# Side-chain replacements in a nanobody against a tRNA-binding domain

The target is the tRNA-binding domain of the phenylalanine--tRNA ligase beta subunit from Streptococcus pyogenes serotype M3.

Target sequence: AEGLSKLVVGHVLSCEDVPETHLHLCQVDTGDETPRQIVCGAPNVKAGIKVIVAVPGARIADNYKIKKGKIRGMESLGMICSLQELGLSDSIIPKEFSDGIQILPDEAVPGDAIF

Starting nanobody, numbered sequentially: AVQLQASGGGFVQPGGSLRLSCAASGFTFSTHIMGWFRQAPGKEREFVSAITSSGGRTYYADSVKGRFTISRDNSKNTVYLQMNSLRAEDTATYYCAAIFVMGIDTSDGVVYWGQGTQVTVSS

Computed backbone of the complex, before any changes:
């Protein structure tokens, strides 16, 4: 939790497979006027879920700064995070789900701060 | 300081085997996807294999499927690549890497790079 900043709730509005990759091109509502395009390689990302989004400028584990950029030529305006990438150990989650992004309760409100 | 120290490379005949190791320090190893990339002279660095933080999922480039096996030991902060049935085209410098999930099979997702270890497959 130390050094984490600019983490917000996101609602994945759409999630399209990128051919010949393990990547998904997502449109994510982070509480802004328009959704953010975010590329995600997690096996469990799909439309309809609530997620943790590190927006550009965010700090995650090891004080790593998230920047907007391109993944395989596709613009990505943030990162959908796992707890592991935030530096948070989560031994409570069953092992078959521990290798993906963190899914939040349906009640989570897009744009709300996390931490 | 982050260090990813790869070892286990060497000279081997076609059909032979090698096992690469990569010892990590300076970051929380168990929270990262770990992977291997390789670069042959005159070619771009290419993805070889990746393994999720728990070891529950593994990924392989088509060119190495069935011949290479990635594994990890989180208690030793080490990732391994068992390379069997080696071919001349496997000759390259092999780099271990820590990876974010957003770019799991691309260098665009690499957080930390290792120094590399040379593998040469020649008769």
């Amino acid at each position: 939790a130390e050094g984490l900043s600019k983490l917000v709730v996101g609602h994945v509005l759409s999630c399209e497979d990128v051919p010949e990759t393990h990547l998904h091109l997502c449109q994510v509502d982070t509480g802004d006027e328009t959704p953010r395009q975010i590329v995600c390689g997690a096996p469990n990302v799909k439309a309809g879920i609530k997620v943790i989004v590190a927006v550009p400028g965010a700090r995650i584990a090891d004080n790593y700064k998230i920047k907007k950029g391109k993944i395989r030529g596709m613009e990505s305006l943030g990162m959908i995070c796992s707890l592991q990438e935030l530096g948070l150990s989560d031994s409570i989650i069953p092992k078959e789900f521990s290798d993906g992004i963190q899914i939040l309760p349906d009640e989570a409100v897009p744009g709300d701060a996390i931490f | 300081a982050v260090q990813l120290q790869a070892s286990g490379g060497g000279f081997v005949q076609p059909g032979g085997s090698l096992r690469l190791s990569c010892a990590a320090s300076g970051f929380t190893f168990s929270t990262h996807i770990m992977g291997w990339f390789r670069q042959a002279p005159g070619k771009e660095r290419e993805f070889v294999s990746a393994i999720t933080s728990s070891g529950g999922r593994t990924y392989y480039a088509d060119s190495v499927k069935g011949r290479f096996t990635i594994s990890r030991d989180n208690s030793k902060n080490t990732v391994y690549l068992q390379m069997n049935s080696l071919r001349a085209e496997d000759t390259a410098t092999y780099y271990c890497a820590a990876i974010f999930v957003m770019g799991i099979d691309t260098s665009d997702g690499v957080v930390y790079w290792g120094q590399g270890t040379q593998v040469t497959v020649s008769s």

All structures and outcomes here are computed predictions, with nothing measured in a laboratory.

Round 1. Replacing F with N at position 100 and V with I at position 111 is predicted to impair binding. In the starting binder's CDR3 loop, F100 lies against target I60, Y64, M79 and E85, and V111 also touches Y64. The variant cannot be placed reliably. A small polar amide probably covers this largely hydrophobic patch poorly, though either replacement could be responsible.

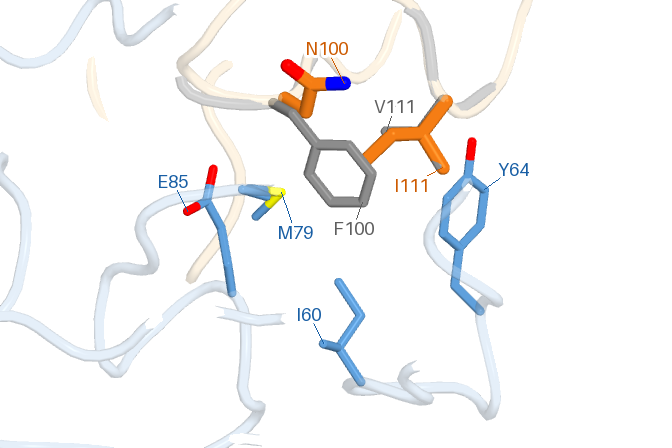
F to N at 100 and V to I at 111, overlaid on the earlier pose, with old side chains gray, new ones orange and target I60, Y64, M79 and E85 blue. Throughout, dashed lines are the polar contacts of just the one model drawn; the text follows the consensus of the predictions, so the two can differ.

Round 2. With T to L at position 31 and M to I at position 102, predicted affinity falls. Binder T31, in CDR1, originally meets target Q84, and M102 meets target M79. The new contacts are uncertain, but leucine removes a hydroxyl beside a polar partner, while isoleucine branches close to the backbone.

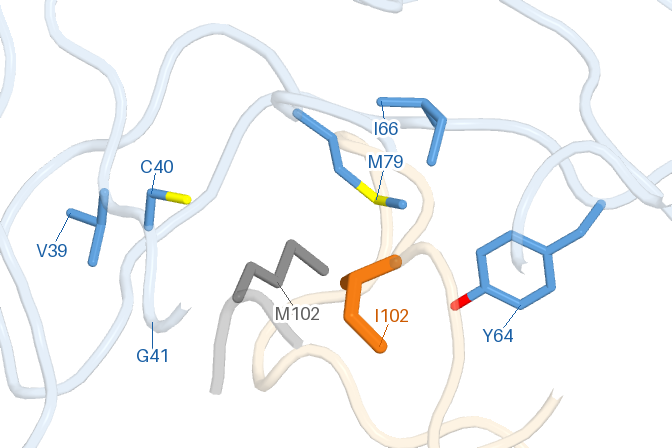
M to I at 102, overlaid on the earlier pose, near target V39, C40, G41 and M79.

Round 3. The pair M to F at position 102 and D to E at position 108 is predicted to be deleterious. Binder D108 touches target I71 and hydrogen-bonds to the R72 backbone. No dependable pose emerges, though a rigid ring may fit beside target M79 less easily than flexible methionine.

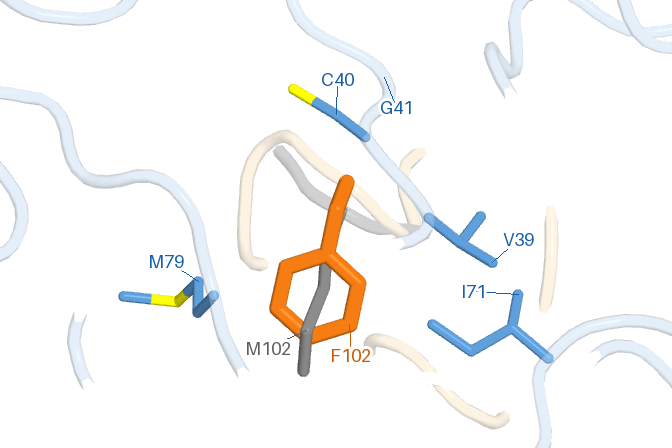
M to F at 102, with target V39, G41, I71 and M79.

Round 4. Changing R to E at position 57 and T to N at position 106 lowers predicted affinity. Binder R57, in CDR2, rests on target P43, and T106 on target R72. Without a trustworthy pose, the effects of the charge reversal and the new amide remain unexplained.

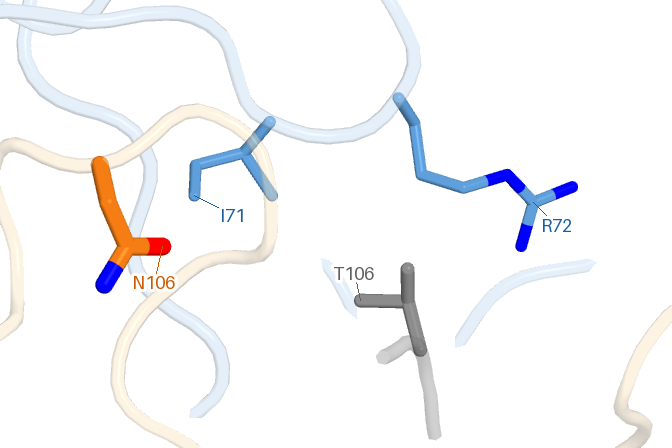
T to N at 106, overlaid on the earlier pose, beside target I71 and R72.

Round 5. A variant with T to Y at position 31 and F to Y at position 100 is expected to be a weaker binder. Its placement is uncertain. A large ring may crowd target Q84, or the added hydroxyl at 100 may suit the patch around target I60 and M79 poorly.

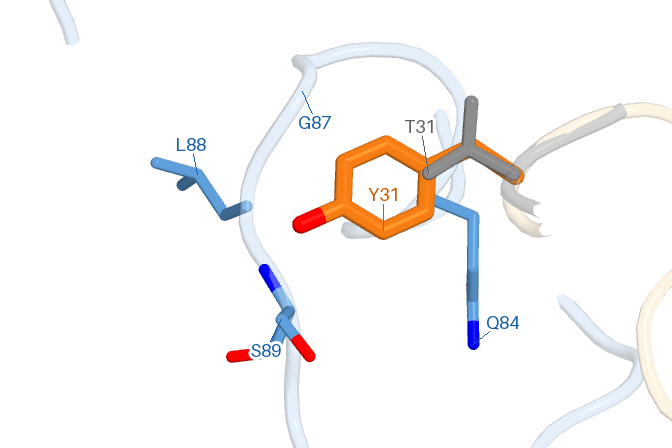
T to Y at 31, overlaid on the earlier pose, near target Q84, G87, L88 and S89.

Round 6. After F to R at position 100 and T to A at position 106, predicted affinity decreases. The new contacts are unresolved. Arginine would bring charge to the hydrophobic patch under binder F100, and alanine would offer target R72 less surface.

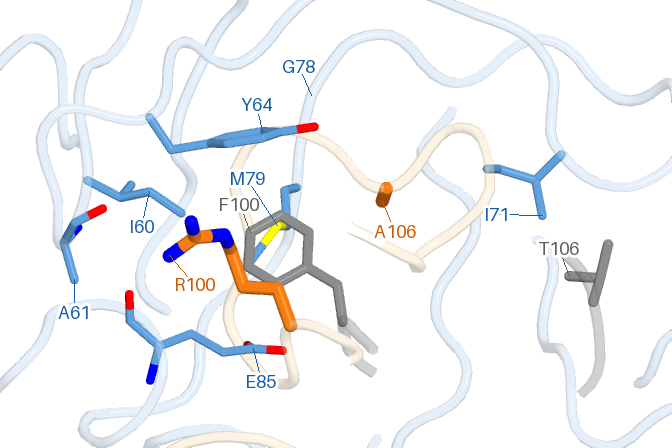
F to R at 100 and T to A at 106, overlaid on the earlier pose, with target I60, Y64, I71 and M79.

Round 7. With V to L at position 101 and V to Q at position 111, predicted affinity rises sharply, and this variant succeeds the start as the running best. Binder L101 keeps valine's backbone hydrogen bonds to target G41 and E85, but trades packing against E85 for G100. Q111 still touches target Y64. Elsewhere, binder S53 gains a hydrogen bond to target D90, while R57 and Y112 gain contact with target D99 and Y64, respectively. Leucine's longer reach may help seat the loops, although neither replacement is tested alone.

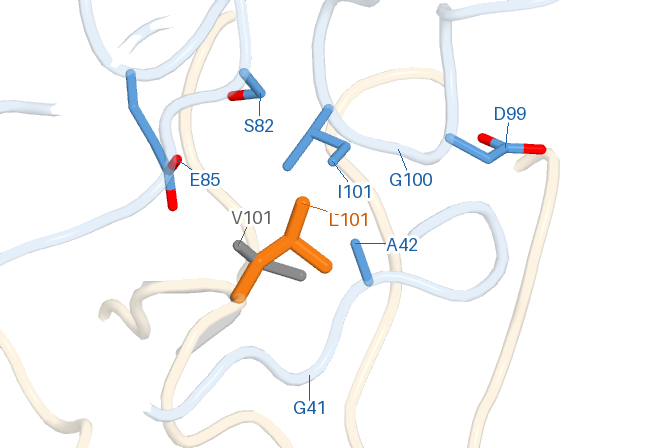
V to L at 101, with target G41, A42, E85 and G100.

Round 8. Together, L to G at position 101 and M to R at position 102 are predicted to impair binding severely. No reliable pose results. Glycine removes the side chain lying against target A42 and G100 and may loosen the bonded backbone, while arginine's bulky tip may fit poorly near target M79.

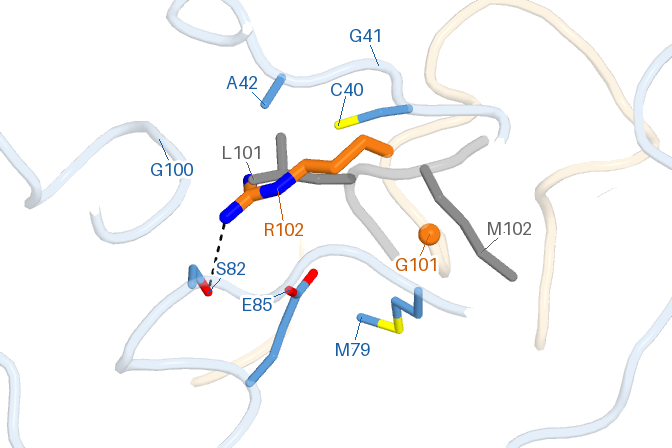
L to G at 101 and M to R at 102, with target G41, A42, M79 and G100.

Round 9. Changing M to K at position 102 and T to S at position 106 is predicted to be beneficial, and both replacements enter the running best. They preserve contact with target M79 and R72, respectively, so lysine's hydrocarbon stem apparently can stand in for methionine. Binder D108 gains contact with target K70, while Y112 leaves target Y64. These shifts do not clearly explain the gain.

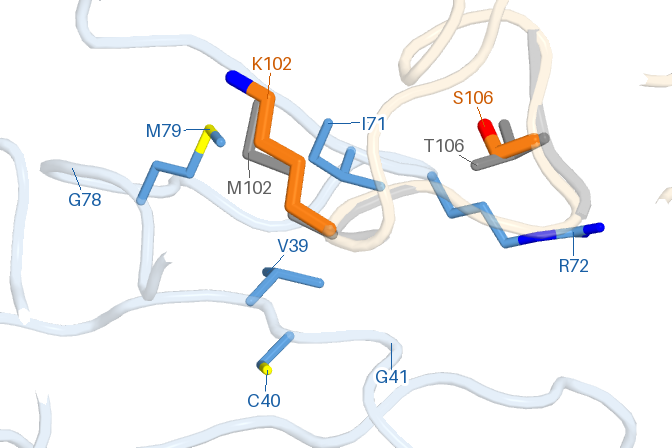
M to K at 102 and T to S at 106, with target I71, R72 and M79.

Round 10. With K to V at position 102 and S to H at position 106, predicted affinity falls steeply. Binder V102 touches target V39, I71 and M79 and forms a backbone hydrogen bond with G41, while H106 stays against target R72. However, binder D105 loses its salt bridge and backbone hydrogen bond to R72, which may outweigh the added packing.

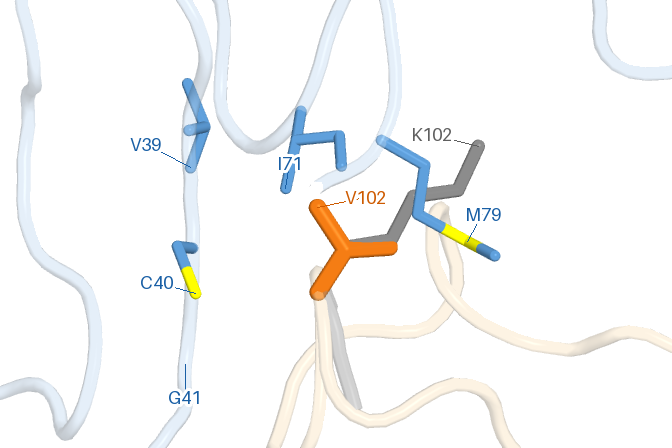
K to V at 102, with target V39, G41, I71 and M79.

Round 11. The variant carrying L to W at position 101 and D to E at position 108 is expected to be a stronger binder and becomes the running best. W101 retains the backbone bonds and the contacts with target A42 and G100, and also spreads over G41, P43, E85 and D99. E108 keeps target I71 but gives up K70 and the bond to R72. Binder K102 now reaches target I71, and Y112 hydrogen-bonds to target D62. The broad indole ring plausibly helps, though its effect is not isolated.

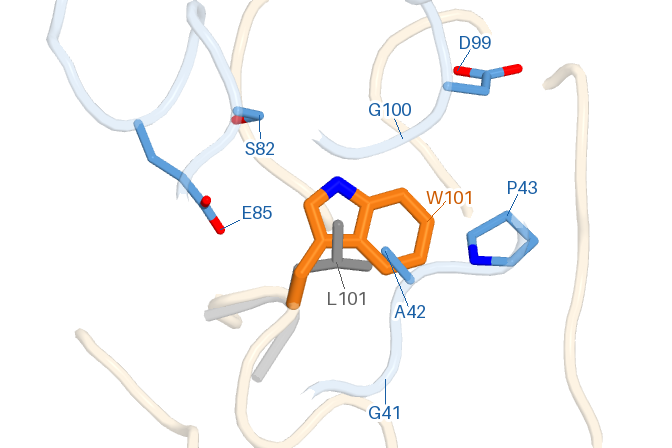
L to W at 101, with target G41, A42, P43, E85, D99 and G100.

Round 12. Introducing S to T at position 30 and G to I at position 103 is predicted to be strongly deleterious. Binder S30 only grazes target D90, as G103 does target L23 and I71. The variant's position is unclear, but the loop may need glycine's small size or backbone freedom.

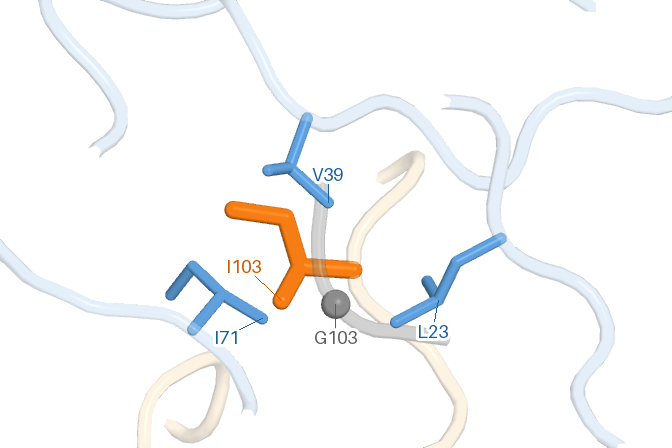
G to I at 103, with target L23, V39 and I71.

Round 13. Following F to Y at position 100 and D to Q at position 105, predicted affinity decreases greatly. Binder D105 sits against target T21 and H22 and hydrogen-bonds to H22 and R72. Longer, neutral glutamine may disrupt this network, although no dependable pose shows it. Tyrosine at 100, also present in round 5, may contribute.

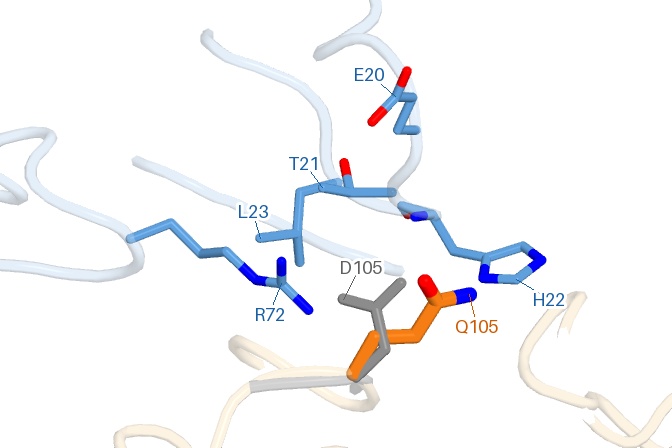
D to Q at 105, overlaid on the earlier pose, with target T21, H22 and R72.

Round 14. A design with Y to Q at position 59 and I to R at position 104 is expected to be a much weaker binder. Both original side chains lean on target H22, and I104 also meets target G41. The new arrangement is uncertain, but polar replacements may cover the histidine ring less well.

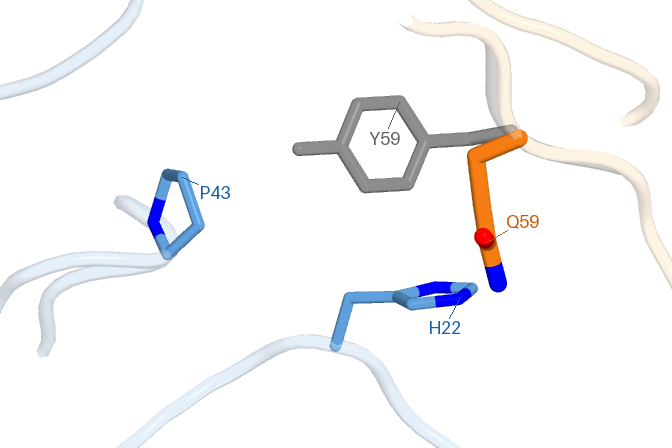
Y to Q at 59, overlaid on the earlier pose, beside target H22 and P43.

Round 15. Combining K to F at position 102 with G to Q at position 103 is predicted to impair binding greatly. Binder F102 exchanges lysine's contacts with target I71 and M79 for C40 and a backbone bond to G41. Q103 meets target I71, and S106 gains contact with target R72. Yet W101 loses its packing against target G41, and Y112 its bond to target D62, suggesting that added bulk shifts the loop.

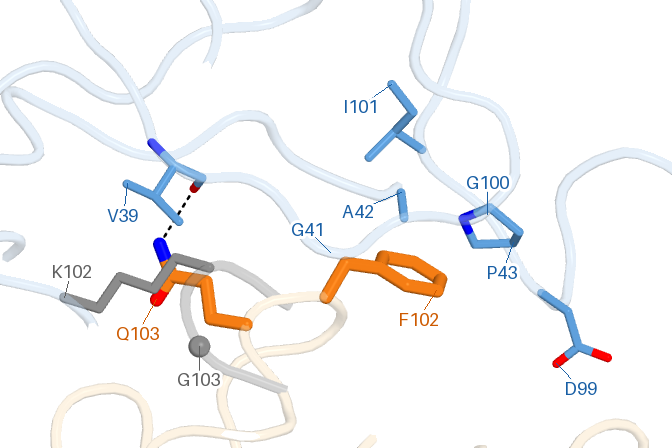
K to F at 102 and G to Q at 103, with the old binder overlaid on the new pose, near target V39, G41, A42 and P43.

Round 16. With Y to H at position 59 and D to N at position 105, predicted affinity drops sharply. Both original residues engage target H22, and the variant has no credible placement. Asparagine nearly preserves aspartate's shape, so charge may matter at 105, though the smaller ring at 59 could also be responsible.

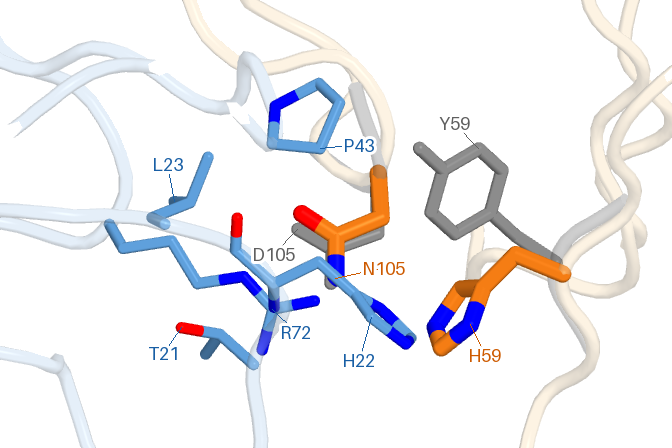
Y to H at 59 and D to N at 105, overlaid on the earlier pose, with target T21, H22, P43 and R72.

Round 17. The replacements S to R at position 54 and S to M at position 106 are predicted to be highly deleterious. Binder S54 hydrogen-bonds to target D99, while S106 only brushes target I71 and R72. The new contacts are unknown. Despite its complementary charge, arginine may be too long to take over serine's bond.

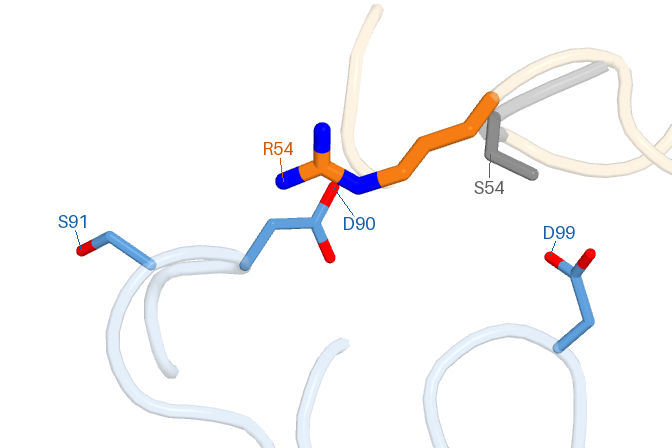
S to R at 54, overlaid on the earlier pose, near target D90, S91 and D99.

The best design overall comes from round 11 and is expected to be a far stronger binder than the start. It carries W101, K102, S106, E108 and Q111.

Final sequence: AVQLQASGGGFVQPGGSLRLSCAASGFTFSTHIMGWFRQAPGKEREFVSAITSSGGRTYYADSVKGRFTISRDNSKNTVYLQMNSLRAEDTATYYCAAIFWKGIDSSEGVQYWGQGTQVTVSS

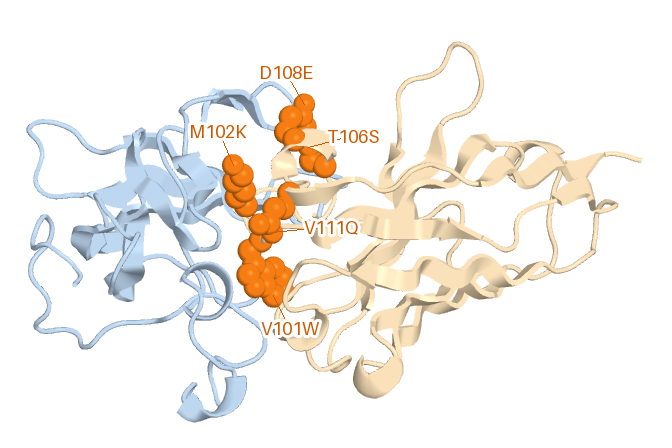
The final complex, with the target pale blue, the binder pale orange and side chains that differ from the start as orange spheres.

Because replacements come in pairs, preferences at single positions are inferences. The predictions favor an interface carried mainly by CDR3, with phenylalanine at 100 against target I60, Y64 and M79, and a large hydrophobic residue at 101, preferably tryptophan, whose backbone bonds to target G41 and E85. They also favor a slender, flexible chain such as lysine at 102, glycine at 103 and a small residue at 106. Binder Y59, I104 and D105 surround target H22, while the short hydroxyl side chains of binder T52 and S54 suit target D99. The predictions argue against added polarity at 100, glycine at 101, branched or aromatic residues at 102, bulk at 54, 103 or 106, and loss of the negative charge at 105.